Designing an antibody Fv against a Desulfonatronum ferredoxin

A phenylalanine on one helix is the most distinctive residue of this site on Desulfonatronum ferredoxin, a member of a family of iron-sulfur electron carriers. Alanines precede it, a proline follows in the next loop, and the end of the chain carries tryptophans.

Target sequence: MTNTKQSTNKADLELDLEHCSGCQACLEMCPEVFGWDDNLDKPVLKESSGPRDQVLQVAAFCPMDCIRVAGWKRDW

Starting Fv: VH: EVQLVESGGGLVQPGGSLRLSCAASGFSISRDQIHWVRQAPGKGLEWVASIVLSLDFTSYADSVKGRFTISADTSKNTAYLQMNSLRAEDTAVYYCARFGRVYDSSGHYLWVIDYWGQGTLVTVSS VL: DIQMTQSPSSLSASVGDRVTITCRASQSISSLLAWYQQKPGKAPKLLIYSASTLQSGVPSRFSGSRSGTDFTLTISSLQPEDFATYYCQQTLGLPLTFGQGTKVEIK

A model of the two together, with the target as the first chain:
Amino acid sequence: MTNTKQSTNKADLELDLEHCSGCQACLEMCPEVFGWDDNLDKPVLKESSGPRDQVLQVAAFCPMDCIRVAGWKRDW
Amino acid sequence: EVQLVESGGGLVQPGGSLRLSCAASGFSISRDQIHWVRQAPGKGLEWVASIVLSLDFTSYADSVKGRFTISADTSKNTAYLQMNSLRAEDTAVYYCARFGRVYDSSGHYLWVIDYWGQGTLVTVSS
Amino acid sequence: DIQMTQSPSSLSASVGDRVTITCRASQSISSLLAWYQQKPGKAPKLLIYSASTLQSGVPSRFSGSRSGTDFTLTISSLQPEDFATYYCQQTLGLPLTFGQGTKVEIK
């Protein structure tokens, strides 16, 4: 359900932290979307969505594929 | 053994075009990230473009945006850099580089450029 | 964009010297920093990633450390094959950015 206007082009995301190793890349790259749980040494979401290009970059730079981008598929 | 072999460099006039190839072996480009990094003579390293096939993601440095296009052919395990509207300041050795997943001593997995090709020289001169 | 400020631009040293090269990030990058060695006419070679982890096959005289946004590459006892240009690079995200390089020359 993508919006055609570029100013509203957001992407929804979820975390799958099973394999997260705690590198903190997502937090450093996008602190407005990601926070950090110091007890678990893993990220948490502050927001369930963010700018599409930024969210895709964060997903691309997660080495353990912990960031799932809803409605966005590599094979579409 | 991971290898990256660039080709397609040469001498070209300003405003001209070239297509660089990066033939990969020892890994699948569909799983990793390919980056083009260039180095002007006597200068430092400058990132140019990236492709992450698993997310259909491409990104470009501001200095080349609109003129360069990164692409890939997974059946040939090869990435490409189409360079249009070339300028003198594009003169450089162009490296193809793999962002590979590595494991650090603290138990973190990370992306890093772990393999570089030999480079191919592009000279843009009248 | 994350700027990487590397110093010095060049240095002269003798075989056996301890050499220290520094790199500062313009924002927090956690430990997401790599060091590369480049010899004339050759591609860069990965030395260190994640600030302090040696790449396989890199001699133990190379080490890296982090203090906040300041990162250091140290060569504990310089060898003839270590005369090269060294670059730091943040590996956090795009645009990928490198320090300007440090040329290590024979004194």

Every structure and binding outcome here is a computational prediction, and none is a measurement. The prefixes H: and L: mark the antibody's heavy and light chains, each numbered sequentially, and unprefixed residues belong to the target. At the start, H:F99, H:W111, L:L94 and L:L96 surround the phenylalanine, F61, while CDR-H2 lies along L56 to A60.

1. Is the H:S54Y/H:W111R/L:L94I variant expected to lose or gain affinity relative to the starting design? Prediction: It gains affinity. In CDR-H2, H:S54 meets only R74, whereas tyrosine also reaches W72 and W76. In CDR-H3, H:W111 lies against F61 and P63 and hydrogen-bonds to the A60 backbone; arginine trades these for a salt bridge with D65. L:I94 in CDR-L3 keeps the leucine's packing on Q57 and F61 but loses its backbone hydrogen bond to Q57. Elsewhere, H:R31 pairs with D75 and H:H35 meets F61, while H:H108 leaves S21 and C23. Aromatic packing and charge pairing may both help, though no replacement can take sole credit. All three are carried forward as the running best.

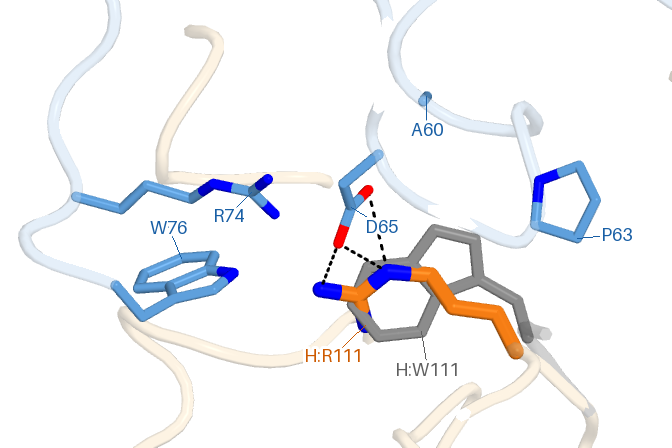
H:W111R near A60, P63 and D65, with the old binder laid onto the new pose, the old side chain gray, the new one orange and target residues blue. Throughout, dashed lines are the polar contacts of just the one model drawn; the discussion ignores those that don't recur across predictions.

2. True or false: compared with the running best, H:S30G/H:F57P/L:I94F is predicted to change binding very little. Prediction: False; binding deteriorates sharply. H:S30 in CDR-H1 only grazes W76, but H:F57 in CDR-H2 covers L56, Q57 and A60, and L:I94 sits against Q57 and F61. The variant cannot be placed reliably on the target. Proline removes a broad ring and constrains the backbone, and phenylalanine may crowd F61, so the cause is unresolved.

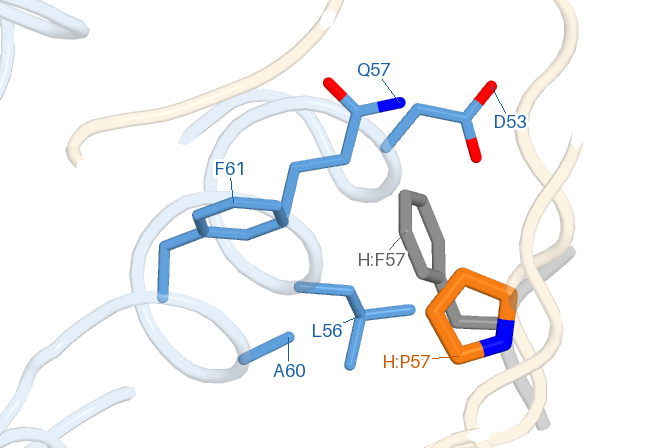
H:F57P beside L56, Q57 and A60.

3. If the H:L55E variant were made, would it be expected to lose grip on the target? Prediction: Yes, its grip would loosen greatly. H:L55 in CDR-H2 nestles among L56, A59, A60, V69 and W72, and with glutamate no dependable complex emerges. This patch is nonpolar, so a carboxylate would probably have to shed water without finding a charged partner.

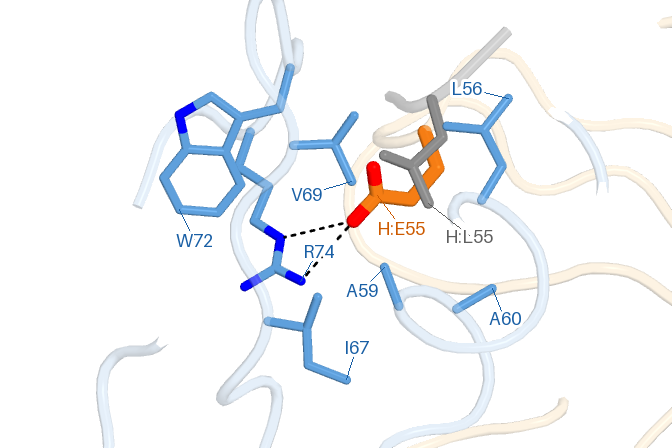
H:L55E among L56, A59, A60, V69 and W72.

4. Frankly, is H:R31M/H:Q33F/H:F57G bad news for predicted binding? Prediction: Yes, binding suffers badly. In CDR-H1, H:R31 forms a salt bridge with D75 and leans on W76, while H:Q33 hydrogen-bonds to the A60 backbone. Methionine and phenylalanine cannot supply those polar bonds, and glycine strips away the H:F57 ring that covers L56, Q57 and A60. The variant's position is uncertain, and the losses cannot be weighed separately.

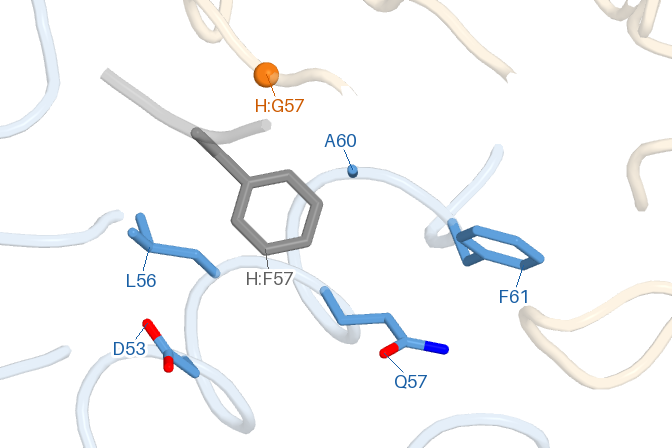
H:F57G beside L56, Q57 and A60.

5. Is the H:F99N variant classed as affinity-enhancing, affinity-reducing or neutral in the modelling? Prediction: Strongly affinity-reducing. H:F99, at the base of CDR-H3, rests against F61, and the asparagine variant settles into no convincing arrangement. The shorter side chain probably cannot cover the target's ring.

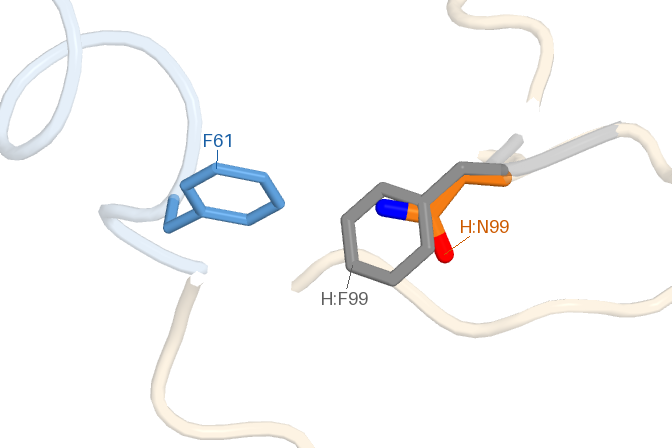
H:F99N near F61, with the variant laid onto the earlier design's pose.

6. Does H:Y54A make a better, worse or equivalent binder in the computation? Prediction: A far worse binder. H:Y54 spreads across W72, R74 and W76, whereas alanine leaves the docking unresolved. A methyl group presumably cannot span these large side chains. This supports a role for the tyrosine introduced in variant 1.

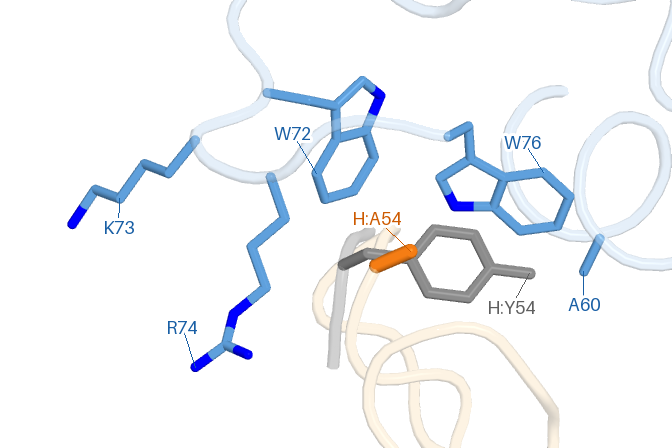
H:Y54A near W72, R74 and W76.

7. Relative to the running best, does the H:F57Y variant lose or gain modelled affinity? Prediction: It gains affinity. Tyrosine covers L56, Q57 and A60 just as phenylalanine does, and L:I94 gains a backbone hydrogen bond to Q57. The hydroxyl shows no bond of its own, so the contacts only partly explain the gain; it may suit the polar edge of this patch. H:F57Y joins the running best.

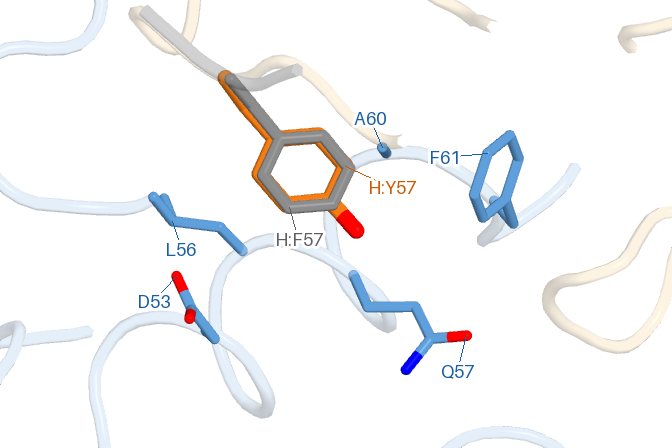
H:F57Y against L56, Q57 and A60.

8. True or false: H:Y54F leaves predicted binding much as it is in the running best. Prediction: False; binding deteriorates greatly. Both rings rest on W76 in this comparison, although the salt bridge from H:R31 to D75 disappears. Only the hydroxyl is removed, which suggests that it matters, but the contacts do not show why it should matter so much.

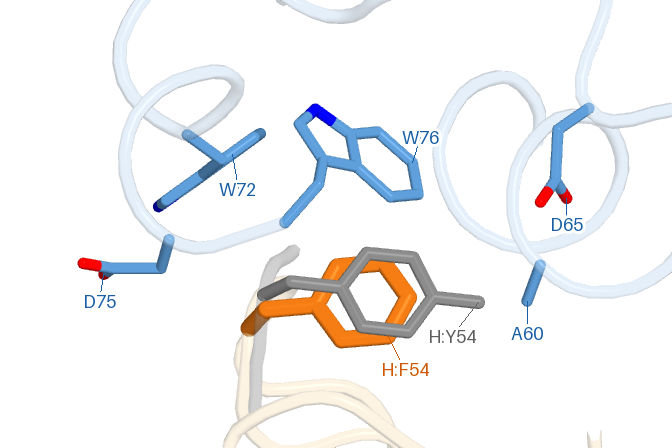
H:Y54F near W72, D75 and W76.

9. Would the H:F99R variant be expected to lose its hold on the target? Prediction: No, its hold would tighten. Arginine keeps the phenylalanine's packing on F61 and adds hydrogen bonds to the backbone of A60 and F61, although L:I94 loses its bond to Q57. Unlike asparagine, arginine seems long enough to lie along the ring and deliver hydrogen-bond donors to the carbonyls at the helix end. H:F99R is carried forward.

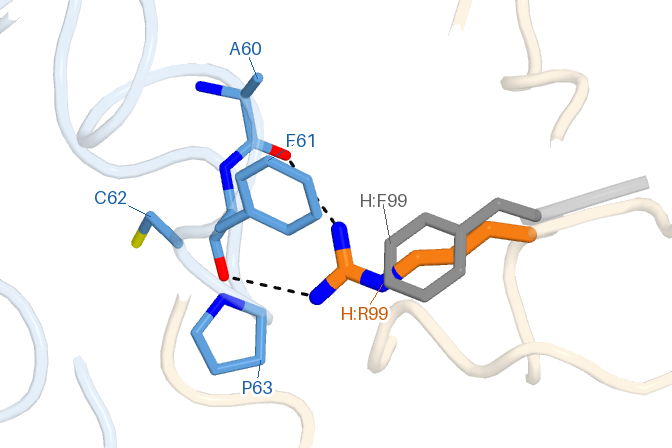
H:F99R beside A60, F61, C62 and P63.

10. Plainly put, is H:S30G/H:Q33Y/H:Y57R bad news for modelled binding? Prediction: Yes, binding suffers severely. H:S30 has little contact with W76 to lose, but H:Q33 bonds to the A60 backbone and H:Y57 covers L56, Q57 and A60. No trustworthy complex is found for the variant. Tyrosine may be too bulky for the glutamine's place, and arginine may be a poor substitute for a flat ring on the helix, but neither is tested alone.

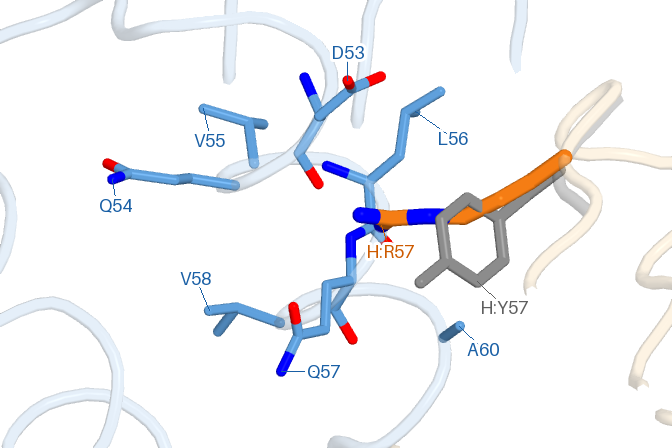
H:Y57R near L56, Q57 and A60, with the variant laid onto the earlier design's pose.

11. Is H:S30T/H:S50K/H:Y54F predicted to be affinity-enhancing, affinity-reducing or neutral? Prediction: Strongly affinity-reducing. H:S30 skims W76, and H:S50 in CDR-H2 skims F61. H:Y54 here contacts W72, K73 and W76, with a backbone-to-backbone hydrogen bond to K73. The variant has no well-defined placement. H:Y54F, already costly alone, could account for this, and a long, charged lysine near F61 may add strain.

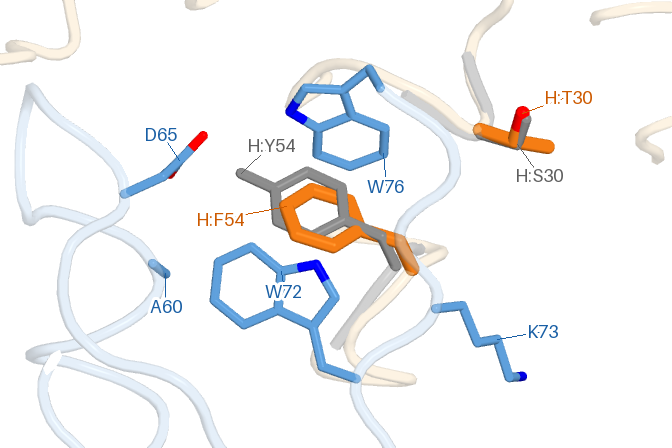
H:Y54F and H:S30T near W72, K73 and W76, with the variant laid onto the earlier design's pose.

12. How does H:R31S/H:L110T rate in the modelling: better binder, worse binder or equivalent? Prediction: Better binder. Serine keeps the contact of H:R31 with W76 but gives up the salt bridge to D75. In CDR-H3, H:L110 lies against P63 and M64, which threonine only brushes. These reduced contacts do not explain the gain, and neither replacement is isolated. The salt bridge appears dispensable, making it a doubtful explanation for variant 8. Both replacements enter the running best.

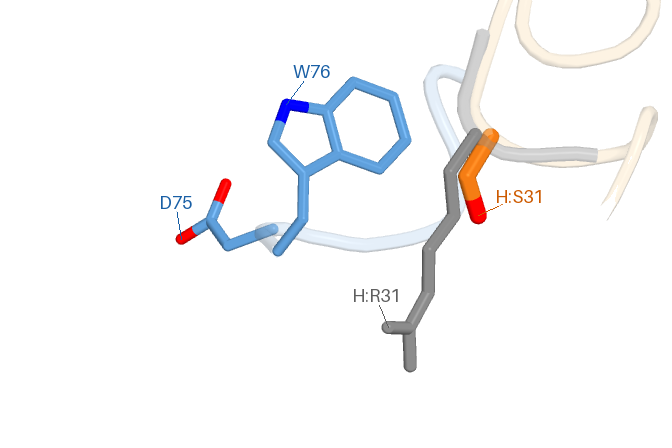
H:R31S near D75 and W76.

13. Does the H:S50D/H:Y54F/H:T110L variant lose or gain computed affinity against the running best? Prediction: It loses a great deal. Beforehand, H:S50 is just within reach of F61, H:Y54 rests on W72 and W76, and H:T110 brushes P63 and M64. Afterwards the binding geometry is uncertain. Aspartate brings a charge close to a nonpolar ring, but H:Y54F is again present, so the effects of the aspartate and the restored leucine remain unknown.

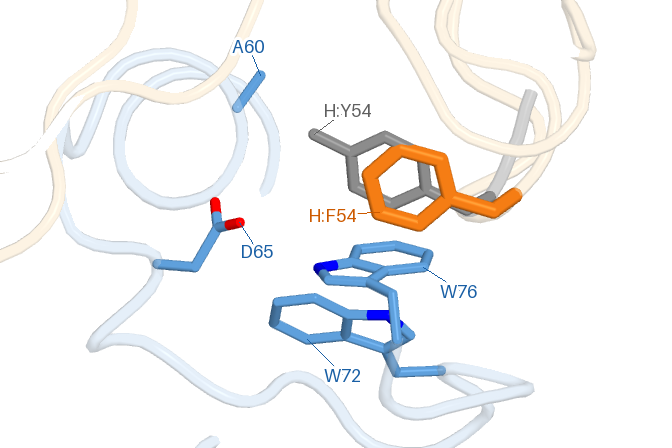
H:Y54F near W72 and W76, with the variant laid onto the earlier design's pose.

14. True or false: H:Y57A makes little difference to the running best's predicted binding. Prediction: False; binding deteriorates sharply. Where tyrosine covers L56, Q57 and A60, alanine makes only glancing contact with L56 and A60. H:Y54 also leaves W72, and L:L96 leaves F61. New contacts from L:Q27 to E28 and L:L92 to C23 apparently do not compensate. The ring probably helps seat the whole Fv on the helix.

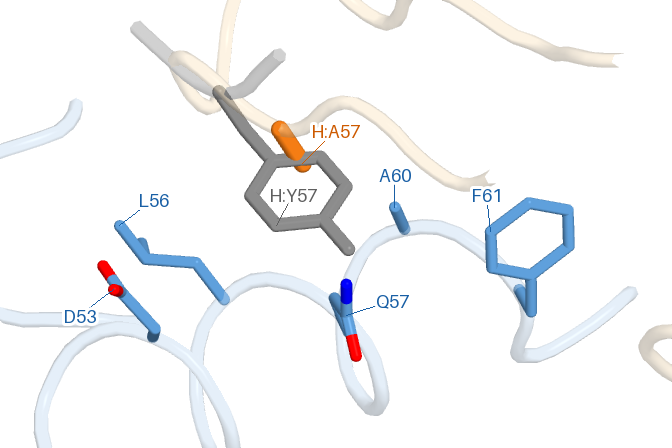
H:Y57A beside L56, Q57 and A60.

15. If made, would the H:R99N variant be expected to lose grip? Prediction: Yes, its grip would loosen greatly. Asparagine scarcely reaches F61 and loses the arginine's hydrogen bonds to the A60 and F61 backbone. H:S31 slips from W76, H:Y54 from W72 and H:L55 from V69, while H:Y109 gains contact with M64. As in variant 5, polarity without reach seems insufficient here.

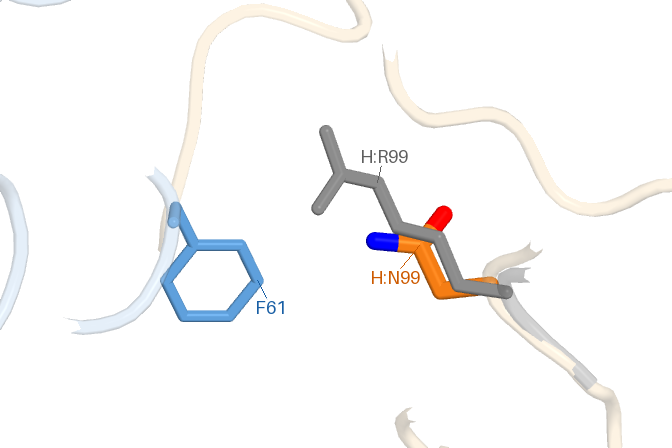
H:R99N near F61, with the old binder laid onto the new pose.

The best design overall is variant 12, which carries H:R31S/H:S54Y/H:F57Y/H:F99R/H:L110T/H:W111R/L:L94I. It is predicted to bind far better than the starting Fv, and its interface is modelled with confidence.

Final Fv: VH: EVQLVESGGGLVQPGGSLRLSCAASGFSISSDQIHWVRQAPGKGLEWVASIVLYLDYTSYADSVKGRFTISADTSKNTAYLQMNSLRAEDTAVYYCARRGRVYDSSGHYTRVIDYWGQGTLVTVSS VL: DIQMTQSPSSLSASVGDRVTITCRASQSISSLLAWYQQKPGKAPKLLIYSASTLQSGVPSRFSGSRSGTDFTLTISSLQPEDFATYYCQQTLGIPLTFGQGTKVEIK

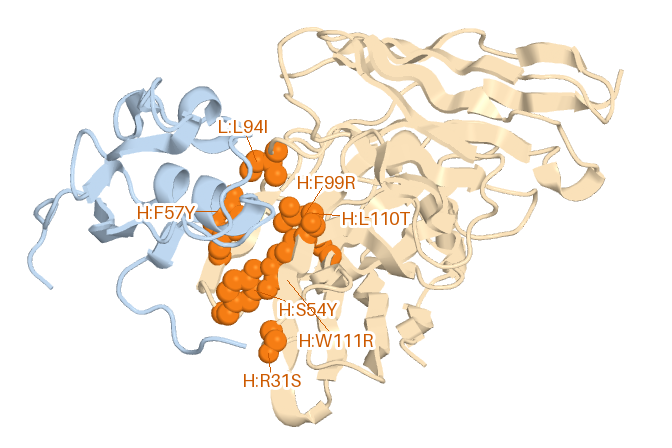
The whole final complex, with the target pale blue, the binder pale orange and the side chains that differ from the start as orange spheres.

What does this target want from a binder? The predictions favor enclosing F61, here with H:H35, H:R99, L:I94 and L:L96. At H:99 they prefer arginine, which both packs and bonds to the backbone, over phenylalanine. Along the helix they favor nonpolar leucine at H:55 and an aromatic ring, preferably tyrosine, at H:57, and against W72 and W76 they favor tyrosine at H:54.

The favored design also keeps H:Q33 bonded to the A60 backbone, pairs H:R111 with D65, bonds H:Y109 to D65 and W76, and rests L:L92 on A25, E28 and M29, although none of these is tested alone. A salt bridge to D75 appears optional. The predictions argue against glutamate at H:55, asparagine at H:99, alanine at H:54 or H:57, and even the loss of the hydroxyl from H:Y54. Charges at H:50 and aromatic rings at H:33 fare poorly only in combination with other replacements, so the case against them is weaker.